Researcher: The target is a ferrous iron transporter FeoA-like domain-containing protein, a small protein of a family associated with iron uptake in bacteria. The binder is an antibody Fv, a heavy and a light variable domain. These are the starting sequences, with residues counted straight along each chain.
Target sequence: MKLNQAHILQNYRITSVQEQEKIQRRLEALGILEGTKVVVLNRKSNGSTIIKVRGTRWALGNEIAEGIEVEELKG
Starting antibody, heavy then light: VH: QVQLVQSGAEVKKPGASVKVSCKASGYTFTGYIMVWVRQAPGQGLEWMGDLLFGNGKKFYSENFKGRVTMTRDTSTSTVYMELSSLRSEDTAVYYCARDSPALFAIDHWGQGTLVTVSS VL: DIQMTQSPSSLSASVGDRVTITCQASQDIINILSWYQQKPGKAPKLLIYYANNLADGVPSRFSGSGSGQDYTLTISSLQPEDFATYYCLQGDSYSSTFGQGTKLEIK

Predicted structure:
Amino acid sequence: MKLNQAHILQNYRITSVQEQEKIQRRLEALGILEGTKVVVLNRKSNGSTIIKVRGTRWALGNEIAEGIEVEELKG
Amino acid sequence: QVQLVQSGAEVKKPGASVKVSCKASGYTFTGYIMVWVRQAPGQGLEWMGDLLFGNGKKFYSENFKGRVTMTRDTSTSTVYMELSSLRSEDTAVYYCARDSPALFAIDHWGQGTLVTVSS
Amino acid sequence: DIQMTQSPSSLSASVGDRVTITCQASQDIINILSWYQQKPGKAPKLLIYYANNLADGVPSRFSGSGSGQDYTLTISSLQPEDFATYYCLQGDSYSSTFGQGTKLEIK
């Protein structure tokens, strides 16, 4: 599923990042890569998805989150 | 507060190399991208490359044909840009800058370093 | 590389005027566009990021809009300190590409 449609307070693993290279570069700097575990904390009214990665919170715009595919972690 | 402090102005002859330093302070560096941008006199801004401070990965503009080398020293929070085989058209102000991945934008700039290449 | 075409290249205006500056990208950049102000002898300063978000400390008379390939910076009521050169920057592709700049001068 797309990260911008992922459920709040659920755990996911990133399965792919379908972004232009500069965006991938920025996501890599944040530690957001294929295989990264993320928690979706909230979604703001402006469409931003708030995630937690390794204890740090990040706000990703709707278009950026749409380019990130995730799978739900069940344990 | 975020600070990017660059080394001083330099005068070089054609064919020489220049190495500009940029010391970063006031933030945790590992989650940011260091960017080099230059501006020739009276001209616009030109991207030279990115360096991911956390892992040292580098991305260079093809416009420089491998003449640019970027390095980092994590112990001093300093990045370096070296431009080799200088030409008169390399005369410019060279900026280091911080790209904030969370903002998807450059949010802080160094003061700039004038490099003059003259015969 | 993504080409950024900024319009106009120069502009004369009076204090209190509403000013618009546009940037057109050669392809969709999905709002990964920022605006910078640069005064002579100074480094650029971030005004707007992600197309329409105001950077910290920037006056509310500045605003950004647009999507896809077409983006606009608006200054709703010019102040004396707003006379500067303005640049857009796309940050979507491998290479970052600046617009050529818009010099805003006092009339």
What does the site on the target look like?

Modeller: It is mostly one helix, running from the target's Glu21 to Leu30, with Gln20 just before it and Trp58, Gly61, Glu63 and Ile64 alongside. The surface is mixed. Lys22, Arg25 and Arg26 are positive, Glu21, Glu28 and Glu63 are negative, and Ile23, Ala29, Leu30 and Ile64 offer greasy patches. All the structures and binding outcomes we discuss are computed by a structure prediction model, not measured.

Researcher: The first round is a swap in the first light-chain loop, light Ile32 to Val. How does it fare?

Modeller: Its predicted affinity is higher than the start's, so light Val32 is carried forward. Both the old and the new side chain rest against the target's Ile23, a greasy match. Heavy Ile33 loses its touch on Ala29, so the contacts don't explain the gain. Perhaps the slightly smaller Val simply fits more easily.

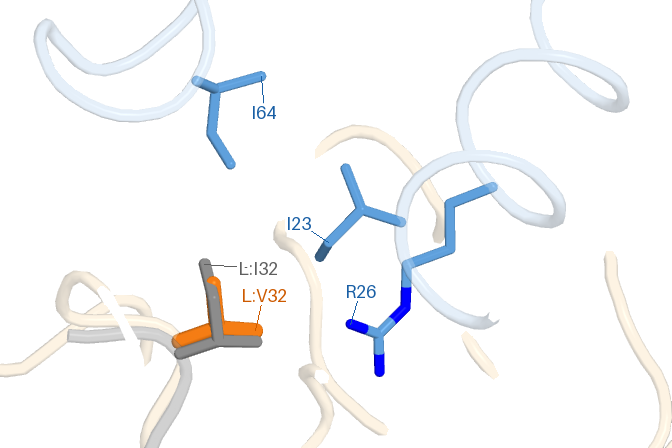
Light Ile32 to Val, with the old side chain in gray, the new one in orange and the target's Ile23, Arg26 and Ile64 in blue. The close-ups each come from a single predicted structure, whose polar contacts are dashed; the description keeps to bonds found in a majority of the models.

Researcher: Next is heavy Asp99 to Glu, in the third heavy loop. The charge stays and the side chain grows by one carbon.

Modeller: This one is predicted to weaken binding, and heavy Asp99 stays. Asp99 forms a salt bridge with the target's Arg26, and Glu99 still forms it while also lying against that residue. Around it, heavy Phe104 loses contact with Leu60, and light Asp92 loses a backbone-to-backbone hydrogen bond with Lys22. Possibly the longer acid disturbs its surroundings, so having the right charge is not enough here.

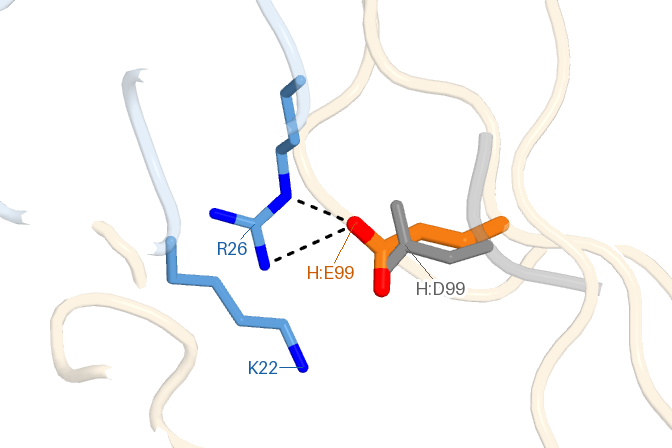
Heavy Asp99 to Glu, shown with the target's Lys22 and Arg26.

Researcher: Light Asp92 to Tyr comes next, in the third light loop. That trades a small acid for a large aromatic.

Modeller: Predicted affinity is higher, and light Tyr92 joins the best design so far. Asp92 touches the target's Gln20 and shares that backbone hydrogen bond with Lys22. Tyr92 gives up the bond, keeps Gln20 and adds Ile23. Light Tyr50 also loses a hydrogen bond to Glu63. The likely reason for the gain is that a broad aromatic ring covers greasy Ile23 in a way a small charged side chain cannot.

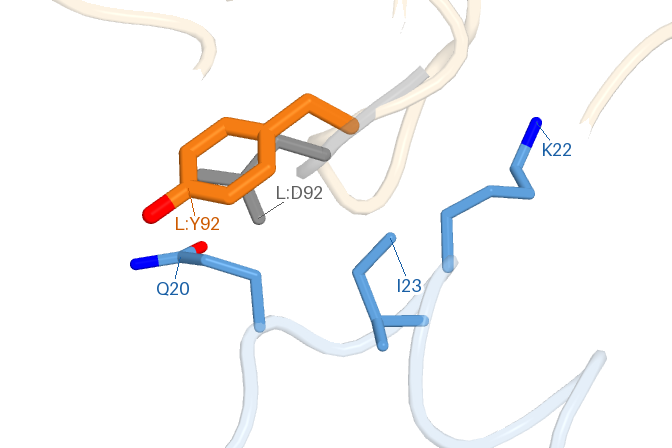
Light Asp92 to Tyr, shown with the target's Gln20, Lys22 and Ile23.

Researcher: Two positions along the same loop, the swap is light Tyr94 to Asp.

Modeller: Predicted affinity is much lower, so light Tyr94 is kept. Tyr94 lies against the target's Glu21, and its backbone makes a hydrogen bond to Arg25. With Asp94 the model settles on no binding pose it trusts, so there are no new contacts to read. A plausible cause is charge: Asp would bring a second negative group towards Glu21.

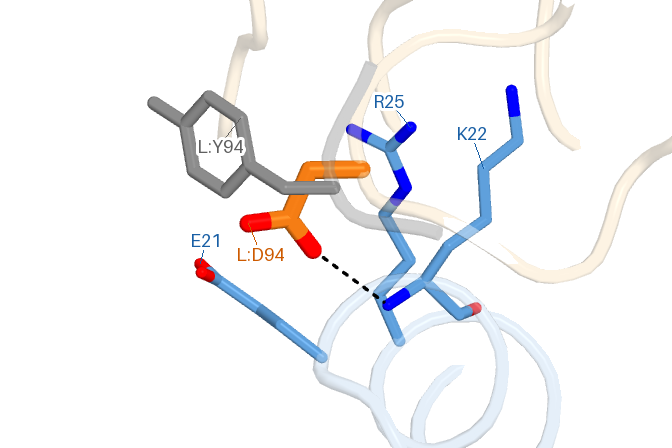
Light Tyr94 to Asp, shown with the target's Glu21, Lys22 and Arg25.

Researcher: Now the second heavy loop, with heavy Lys57 to Tyr.

Modeller: The swap is predicted to weaken binding by a wide margin, and heavy Lys57 remains. Lys57 pairs its positive charge with the target's Glu28. Tyr57 can't, and it leans on Arg25 instead. Heavy Asp50 loses its salt bridge with Arg25, and heavy Leu52 and Ile33 each lose a contact. The light chain picks up hydrogen bonds to Glu63 and Lys22, but these don't appear to compensate. Losing two charge pairs is the probable reason.

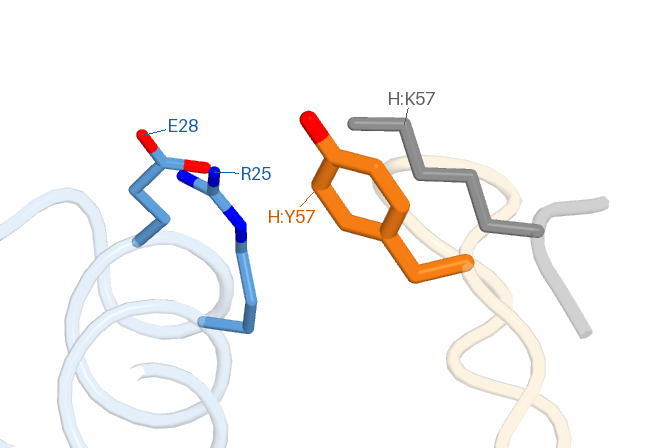
Heavy Lys57 to Tyr, shown with the target's Arg25 and Glu28.

Researcher: In the next round, heavy Phe104 in the third heavy loop becomes Met.

Modeller: Predicted affinity is about the same, so the best design so far keeps heavy Phe104. Both side chains reach the target's Ile23, Arg26 and Ile64. Met is also greasy and of broadly similar size, which probably explains why it can stand in for the ring.

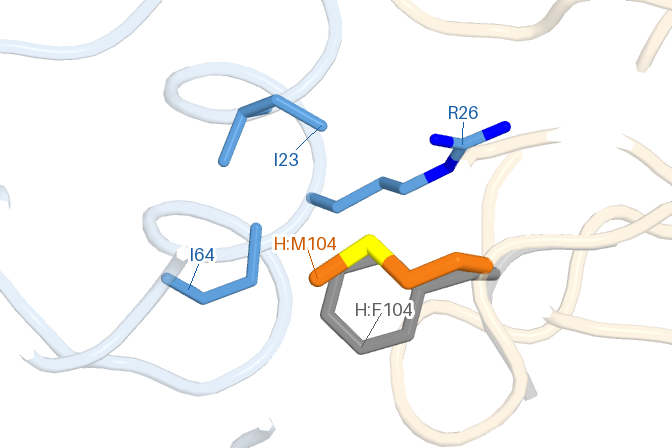
Heavy Phe104 to Met, shown with the target's Ile23, Arg26 and Ile64.

Researcher: This round combines four swaps: heavy Asp50 to Ser, heavy Leu52 to Phe, light Tyr94 to Phe and light Ser96 to Tyr.

Modeller: Together they bring a large drop in predicted affinity, and none is kept. In the best design so far, heavy Asp50 makes salt bridges with the target's Lys22 and Arg25, heavy Leu52 touches Arg25 and Glu28, light Tyr94 covers Glu21, and light Ser96 makes a hydrogen bond to Lys22. The combined variant has no pose worth trusting. Removing the acid at heavy 50, between two positive residues, is a reasonable suspect, but this round can't separate the four.

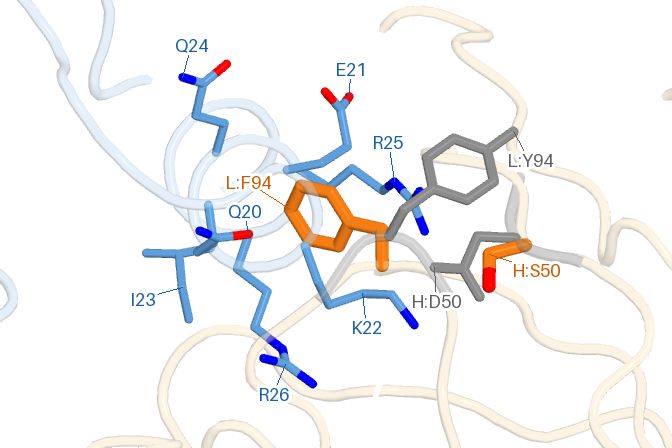
Light Tyr94 to Phe and heavy Asp50 to Ser, shown with target residues from Gln20 to Arg26.

Researcher: Another set of four follows: heavy Ile33 to Thr, heavy Asp50 to Arg, heavy Pro101 to Ser and light Ser93 to Thr.

Modeller: The set is predicted to weaken binding severely, and the best design so far is unchanged. Heavy Ile33 rests on the target's Arg25 and Arg26, and heavy Pro101 on Arg26, Ala29 and Leu30. Light Ser93 only grazes Gln20 and Lys22. Again the model offers no reliable pose. Arg50 would put a positive charge where Asp50 now pairs with Lys22 and Arg25, so repulsion may contribute, though the loss can't be pinned on any one swap.

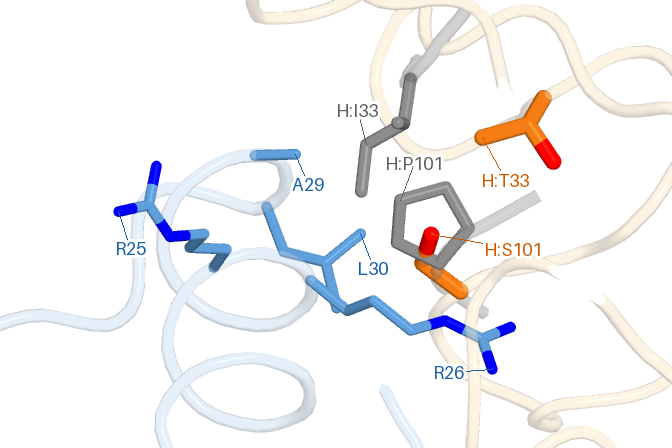
Heavy Pro101 to Ser and heavy Ile33 to Thr, shown with the target's Arg25, Arg26, Ala29 and Leu30.

Researcher: Four more arrive together: heavy Phe59 to Gly, heavy Phe104 to Trp, light Tyr92 to Met and light Ser93 to Asp.

Modeller: Predicted affinity falls far below that of the best design so far, which stands. Heavy Phe59 sits against the target's Arg25, heavy Phe104 against Ile23, Arg26 and Ile64, and light Tyr92 against Gln20 and Ile23. Light Ser93 contributes little. No confident arrangement emerges for the variant. Gly59 has no side chain to cover Arg25, which may be part of the problem, but the four effects remain tangled.

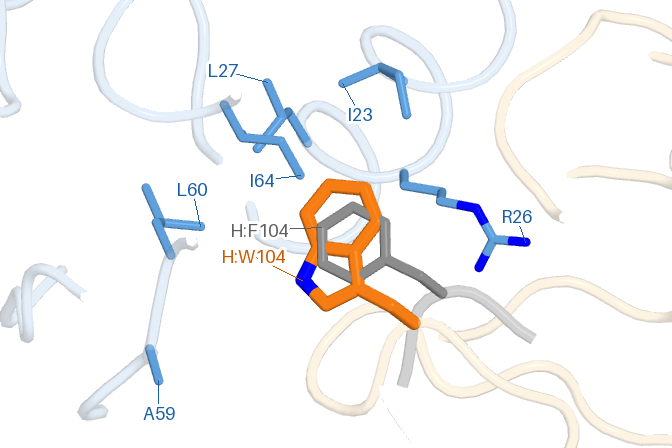
Heavy Phe104 to Trp, shown with the target's Ile23, Arg26, Leu27, Ala59, Leu60 and Ile64.

Researcher: Light Tyr94 to Phe now comes up by itself. Only the hydroxyl group goes.

Modeller: There is essentially no change in predicted affinity, and light Tyr94 stays. Phe94 still covers the target's Glu21, also touches Arg25, and keeps the backbone hydrogen bond to Arg25. The hydroxyl therefore seems dispensable, while the aromatic ring keeps its place. This also makes Phe94 an unlikely main cause of the loss in the earlier group of four.

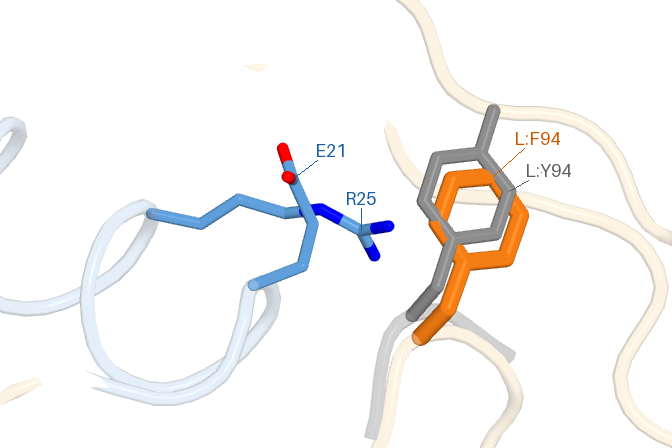
Light Tyr94 to Phe, shown with the target's Glu21 and Arg25.

Researcher: Heavy Phe104 to Trp gets its own round too.

Modeller: Alone, it is predicted to weaken binding, so heavy Phe104 holds its place. Trp104 keeps the contacts with the target's Ile23, Arg26 and Ile64 and even adds Leu27, so the contact list doesn't account for the loss. Size is a possible reason: Met is tolerated here, while the bulkier Trp may crowd the site.

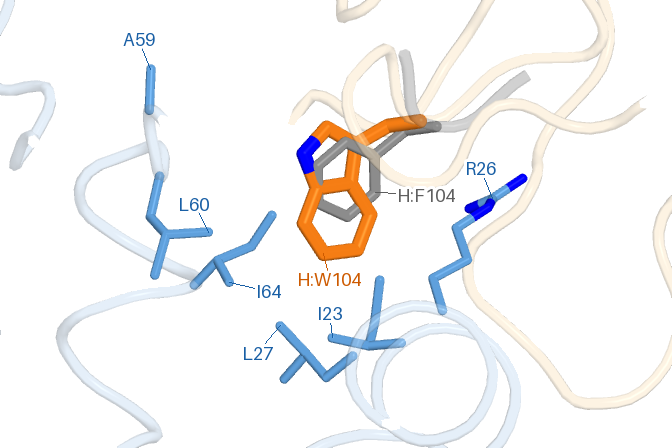
Heavy Phe104 to Trp as a single swap, shown with the target's Ile23, Arg26, Leu27, Ala59, Leu60 and Ile64.

Researcher: Back to heavy 99, this time Asp99 to Gln.

Modeller: Predicted affinity is far lower, and heavy Asp99 is retained. Gln is polar but uncharged, so it can't form the salt bridge that Asp99 makes with the target's Arg26. The model finds no dependable pose for it. Loss of the negative charge is the likeliest explanation, and a heavier one than the extra length of Glu.

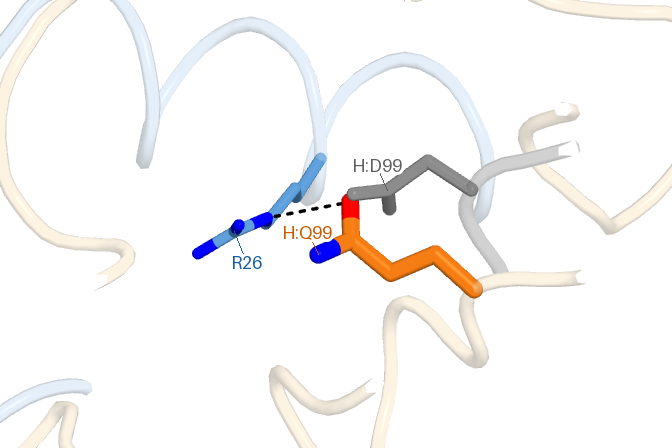
Heavy Asp99 to Gln, shown with the target's Arg26.

Researcher: The next round has four swaps: heavy Thr30 to Pro, heavy Gly31 to Ser, heavy Phe59 to Leu and light Ser96 to Trp.

Modeller: The combination is predicted to strengthen binding, and all four are carried forward. Heavy Thr30 and Gly31 both skim the target's Ala29 beforehand; afterwards Ser31 rests on it, while Pro30 has no lasting contact. Heavy Phe59 touches only Arg25, whereas Leu59 reaches Glu21, Lys22 and Arg25. Light Ser96 trades its hydrogen bond to Lys22 for a Trp lying over Lys22 and Arg26.

Researcher: Does anything get worse in exchange?

Modeller: Heavy Leu52 loosens from Arg25 and Glu28, and heavy Lys57 moves off Glu28, though its backbone gains a hydrogen bond to Arg25. Light Tyr94 gains a backbone hydrogen bond to Lys22. A large aromatic beside two positive side chains is often favourable, so Trp96 may help, but this round can't divide the credit.

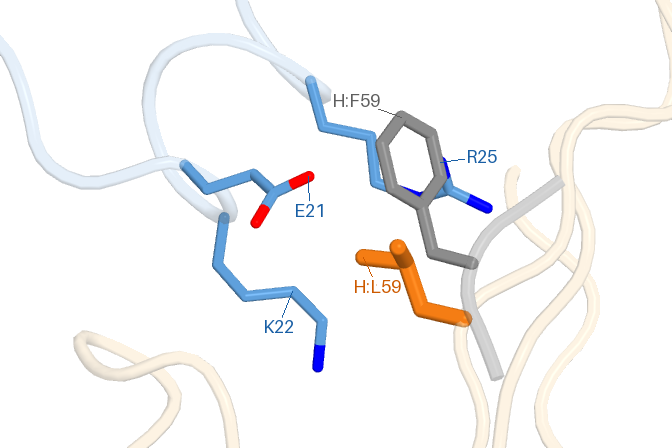
Heavy Phe59 to Leu, shown with the target's Glu21, Lys22 and Arg25.

Researcher: With those four in place, heavy Leu52 to Tyr is tried in the second heavy loop.

Modeller: Predicted affinity hardly moves, and heavy Leu52 stays. Leu52 now only brushes the target's Arg25, Glu28 and Ala29, while Tyr52 sits more firmly on Glu28 and Ala29. The extra contact brings no predicted benefit, perhaps because this spot is at the margin of the interface.

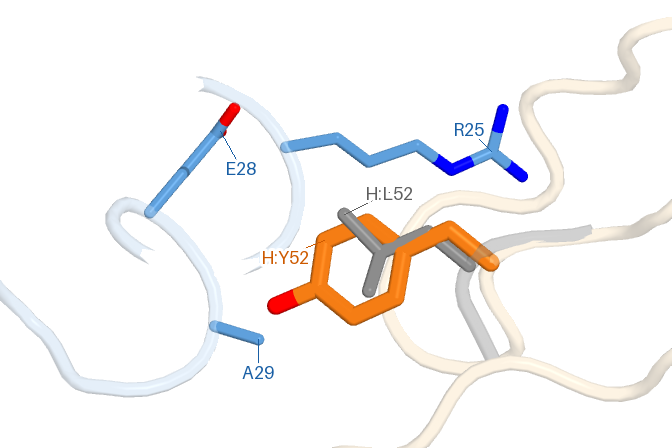
Heavy Leu52 to Tyr, shown with the target's Arg25, Glu28 and Ala29.

Researcher: Now heavy Leu59 to Phe, which reverses one of the four recent swaps and leaves the other three.

Modeller: Predicted affinity is much lower, so heavy Leu59 remains. Phe59 keeps the target's Arg25 but drops Glu21 and Lys22. Heavy Asp50 loses its salt bridge with Lys22, and heavy Lys57 loses its backbone hydrogen bond to Arg25. Heavy Leu52 does return to Arg25 and Glu28, without rescuing the design. With the other three swaps present, then, Leu59 matters a great deal, perhaps because its smaller side chain lets the surrounding contacts form.

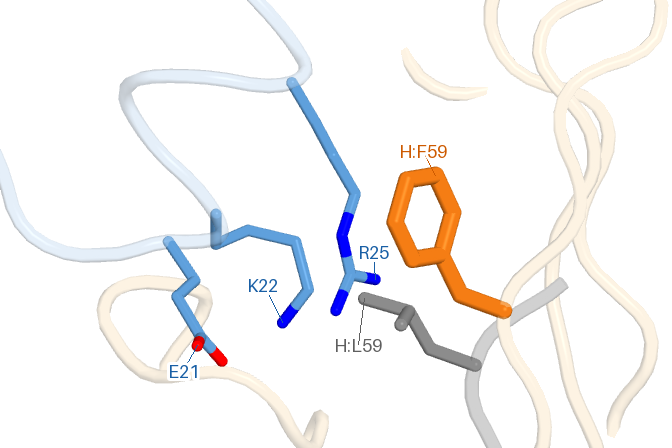
Heavy Leu59 to Phe, shown with the target's Glu21, Lys22 and Arg25.

Researcher: On the light chain, Asn31 to Ser is the next swap, in the first loop.

Modeller: It makes no real difference to predicted affinity, and light Asn31 is kept. Asn31 barely meets the target's Glu63, and the smaller Ser31 has no stable contact at all. There is little interaction to lose, which fits the flat result.

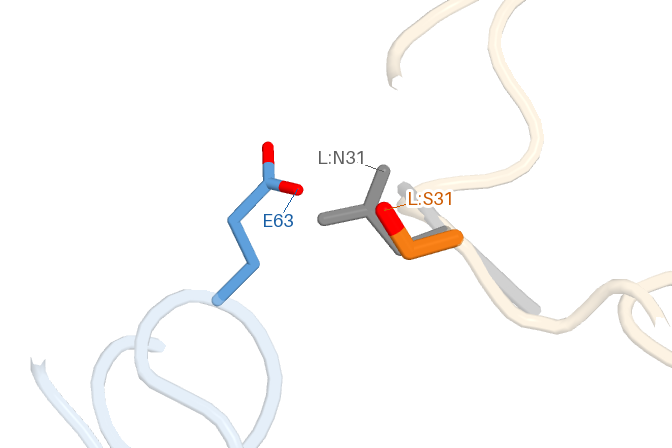
Light Asn31 to Ser, shown with the target's Glu63.

Researcher: Light Tyr94 to Asp returns, now on the improved background.

Modeller: The swap is again predicted to weaken binding greatly, and light Tyr94 stays. This time there is a pose to read. Asp94 keeps the backbone hydrogen bond to the target's Lys22, but its side chain sits near Glu21, negative beside negative. Since the backbone bond survives, the trouble probably lies in the side chain: the ring is gone and a repelling charge takes its place.

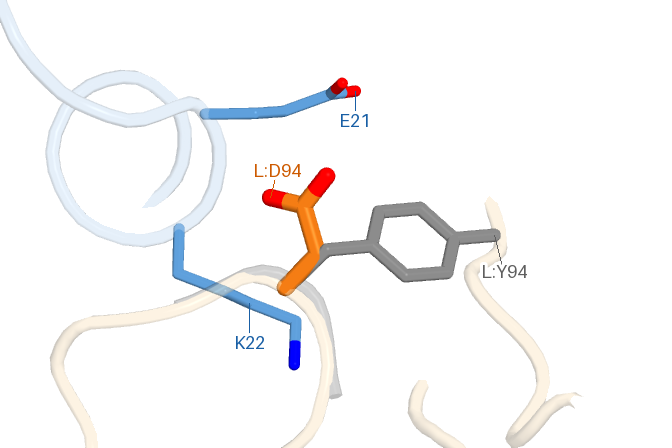
Light Tyr94 to Asp on the later background, shown with the target's Glu21 and Lys22.

Researcher: And heavy Asp99 to Trp?

Modeller: Predicted affinity drops sharply, and heavy Asp99 is kept. Trp can't replace the salt bridge with the target's Arg26, and it is far larger than Asp. No trustworthy pose comes out. Missing charge and added bulk could both be involved.

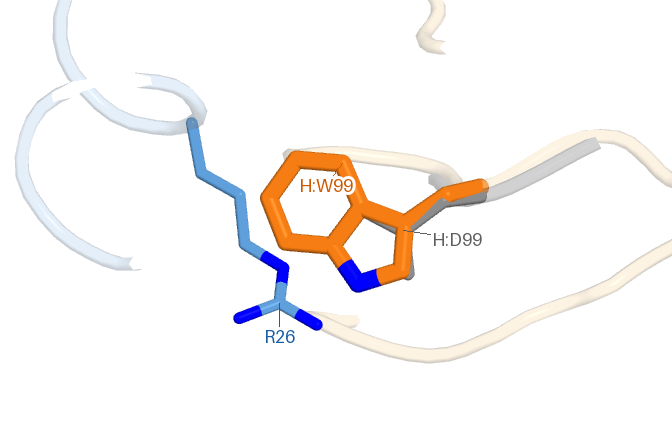
Heavy Asp99 to Trp, shown with the target's Arg26.

Researcher: Which design stands as the overall best?

Modeller: It is the one carrying light Val32, Tyr92 and Trp96 with heavy Pro30, Ser31 and Leu59. Its predicted affinity is far higher than the start's, though the model is only moderately confident in the interface.
Best design, heavy then light: VH: QVQLVQSGAEVKKPGASVKVSCKASGYTFPSYIMVWVRQAPGQGLEWMGDLLFGNGKKLYSENFKGRVTMTRDTSTSTVYMELSSLRSEDTAVYYCARDSPALFAIDHWGQGTLVTVSS VL: DIQMTQSPSSLSASVGDRVTITCQASQDIINVLSWYQQKPGKAPKLLIYYANNLADGVPSRFSGSGSGQDYTLTISSLQPEDFATYYCLQGYSYSWTFGQGTKLEIK

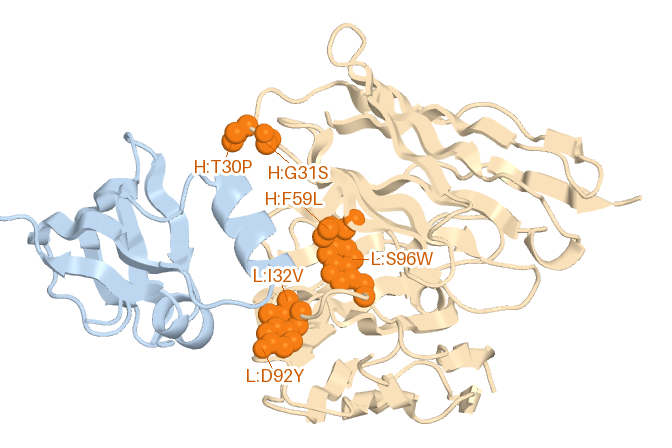
The whole complex, with the target in pale blue, the binder in pale orange and the side chains that differ from the start as orange spheres.

Researcher: So what does this target want from a binder?

Modeller: Above all, the predictions favor negative charge facing the helix's positive residues. Heavy 99 should be Asp, paired with the target's Arg26: Glu is predicted to be worse, and Gln and Trp much worse. Heavy Asp50, facing Lys22 and Arg25, looks worth keeping, but Ser and Arg there are tested only within groups.

Light 94 wants an aromatic over Glu21. Tyr and Phe are predicted to be equivalent, while Asp fails badly on both backgrounds. Near Ile23, the predictions favor greasy side chains of the right size: Val over Ile at light 32, Tyr over Asp at light 92, and Phe or Met rather than Trp at heavy 104.

Heavy 59 favors Leu over Phe, at least alongside its three companion swaps. Trp at light 96 is promising beside Lys22 and Arg26, but its own share is unknown, as are those of heavy Pro30 and Ser31. Heavy Lys57 is better kept than changed to Tyr, although in the best design it holds Arg25 through its backbone and no longer relies on Glu28.

Heavy 52 and light 31 tolerate the single swaps tried, so they offer freedom more than gain. The things to avoid are an acid next to Glu21, the loss of the acid facing Arg26, and the assumption that more contacts mean tighter binding: Trp at heavy 104 adds one and is still predicted to bind less well.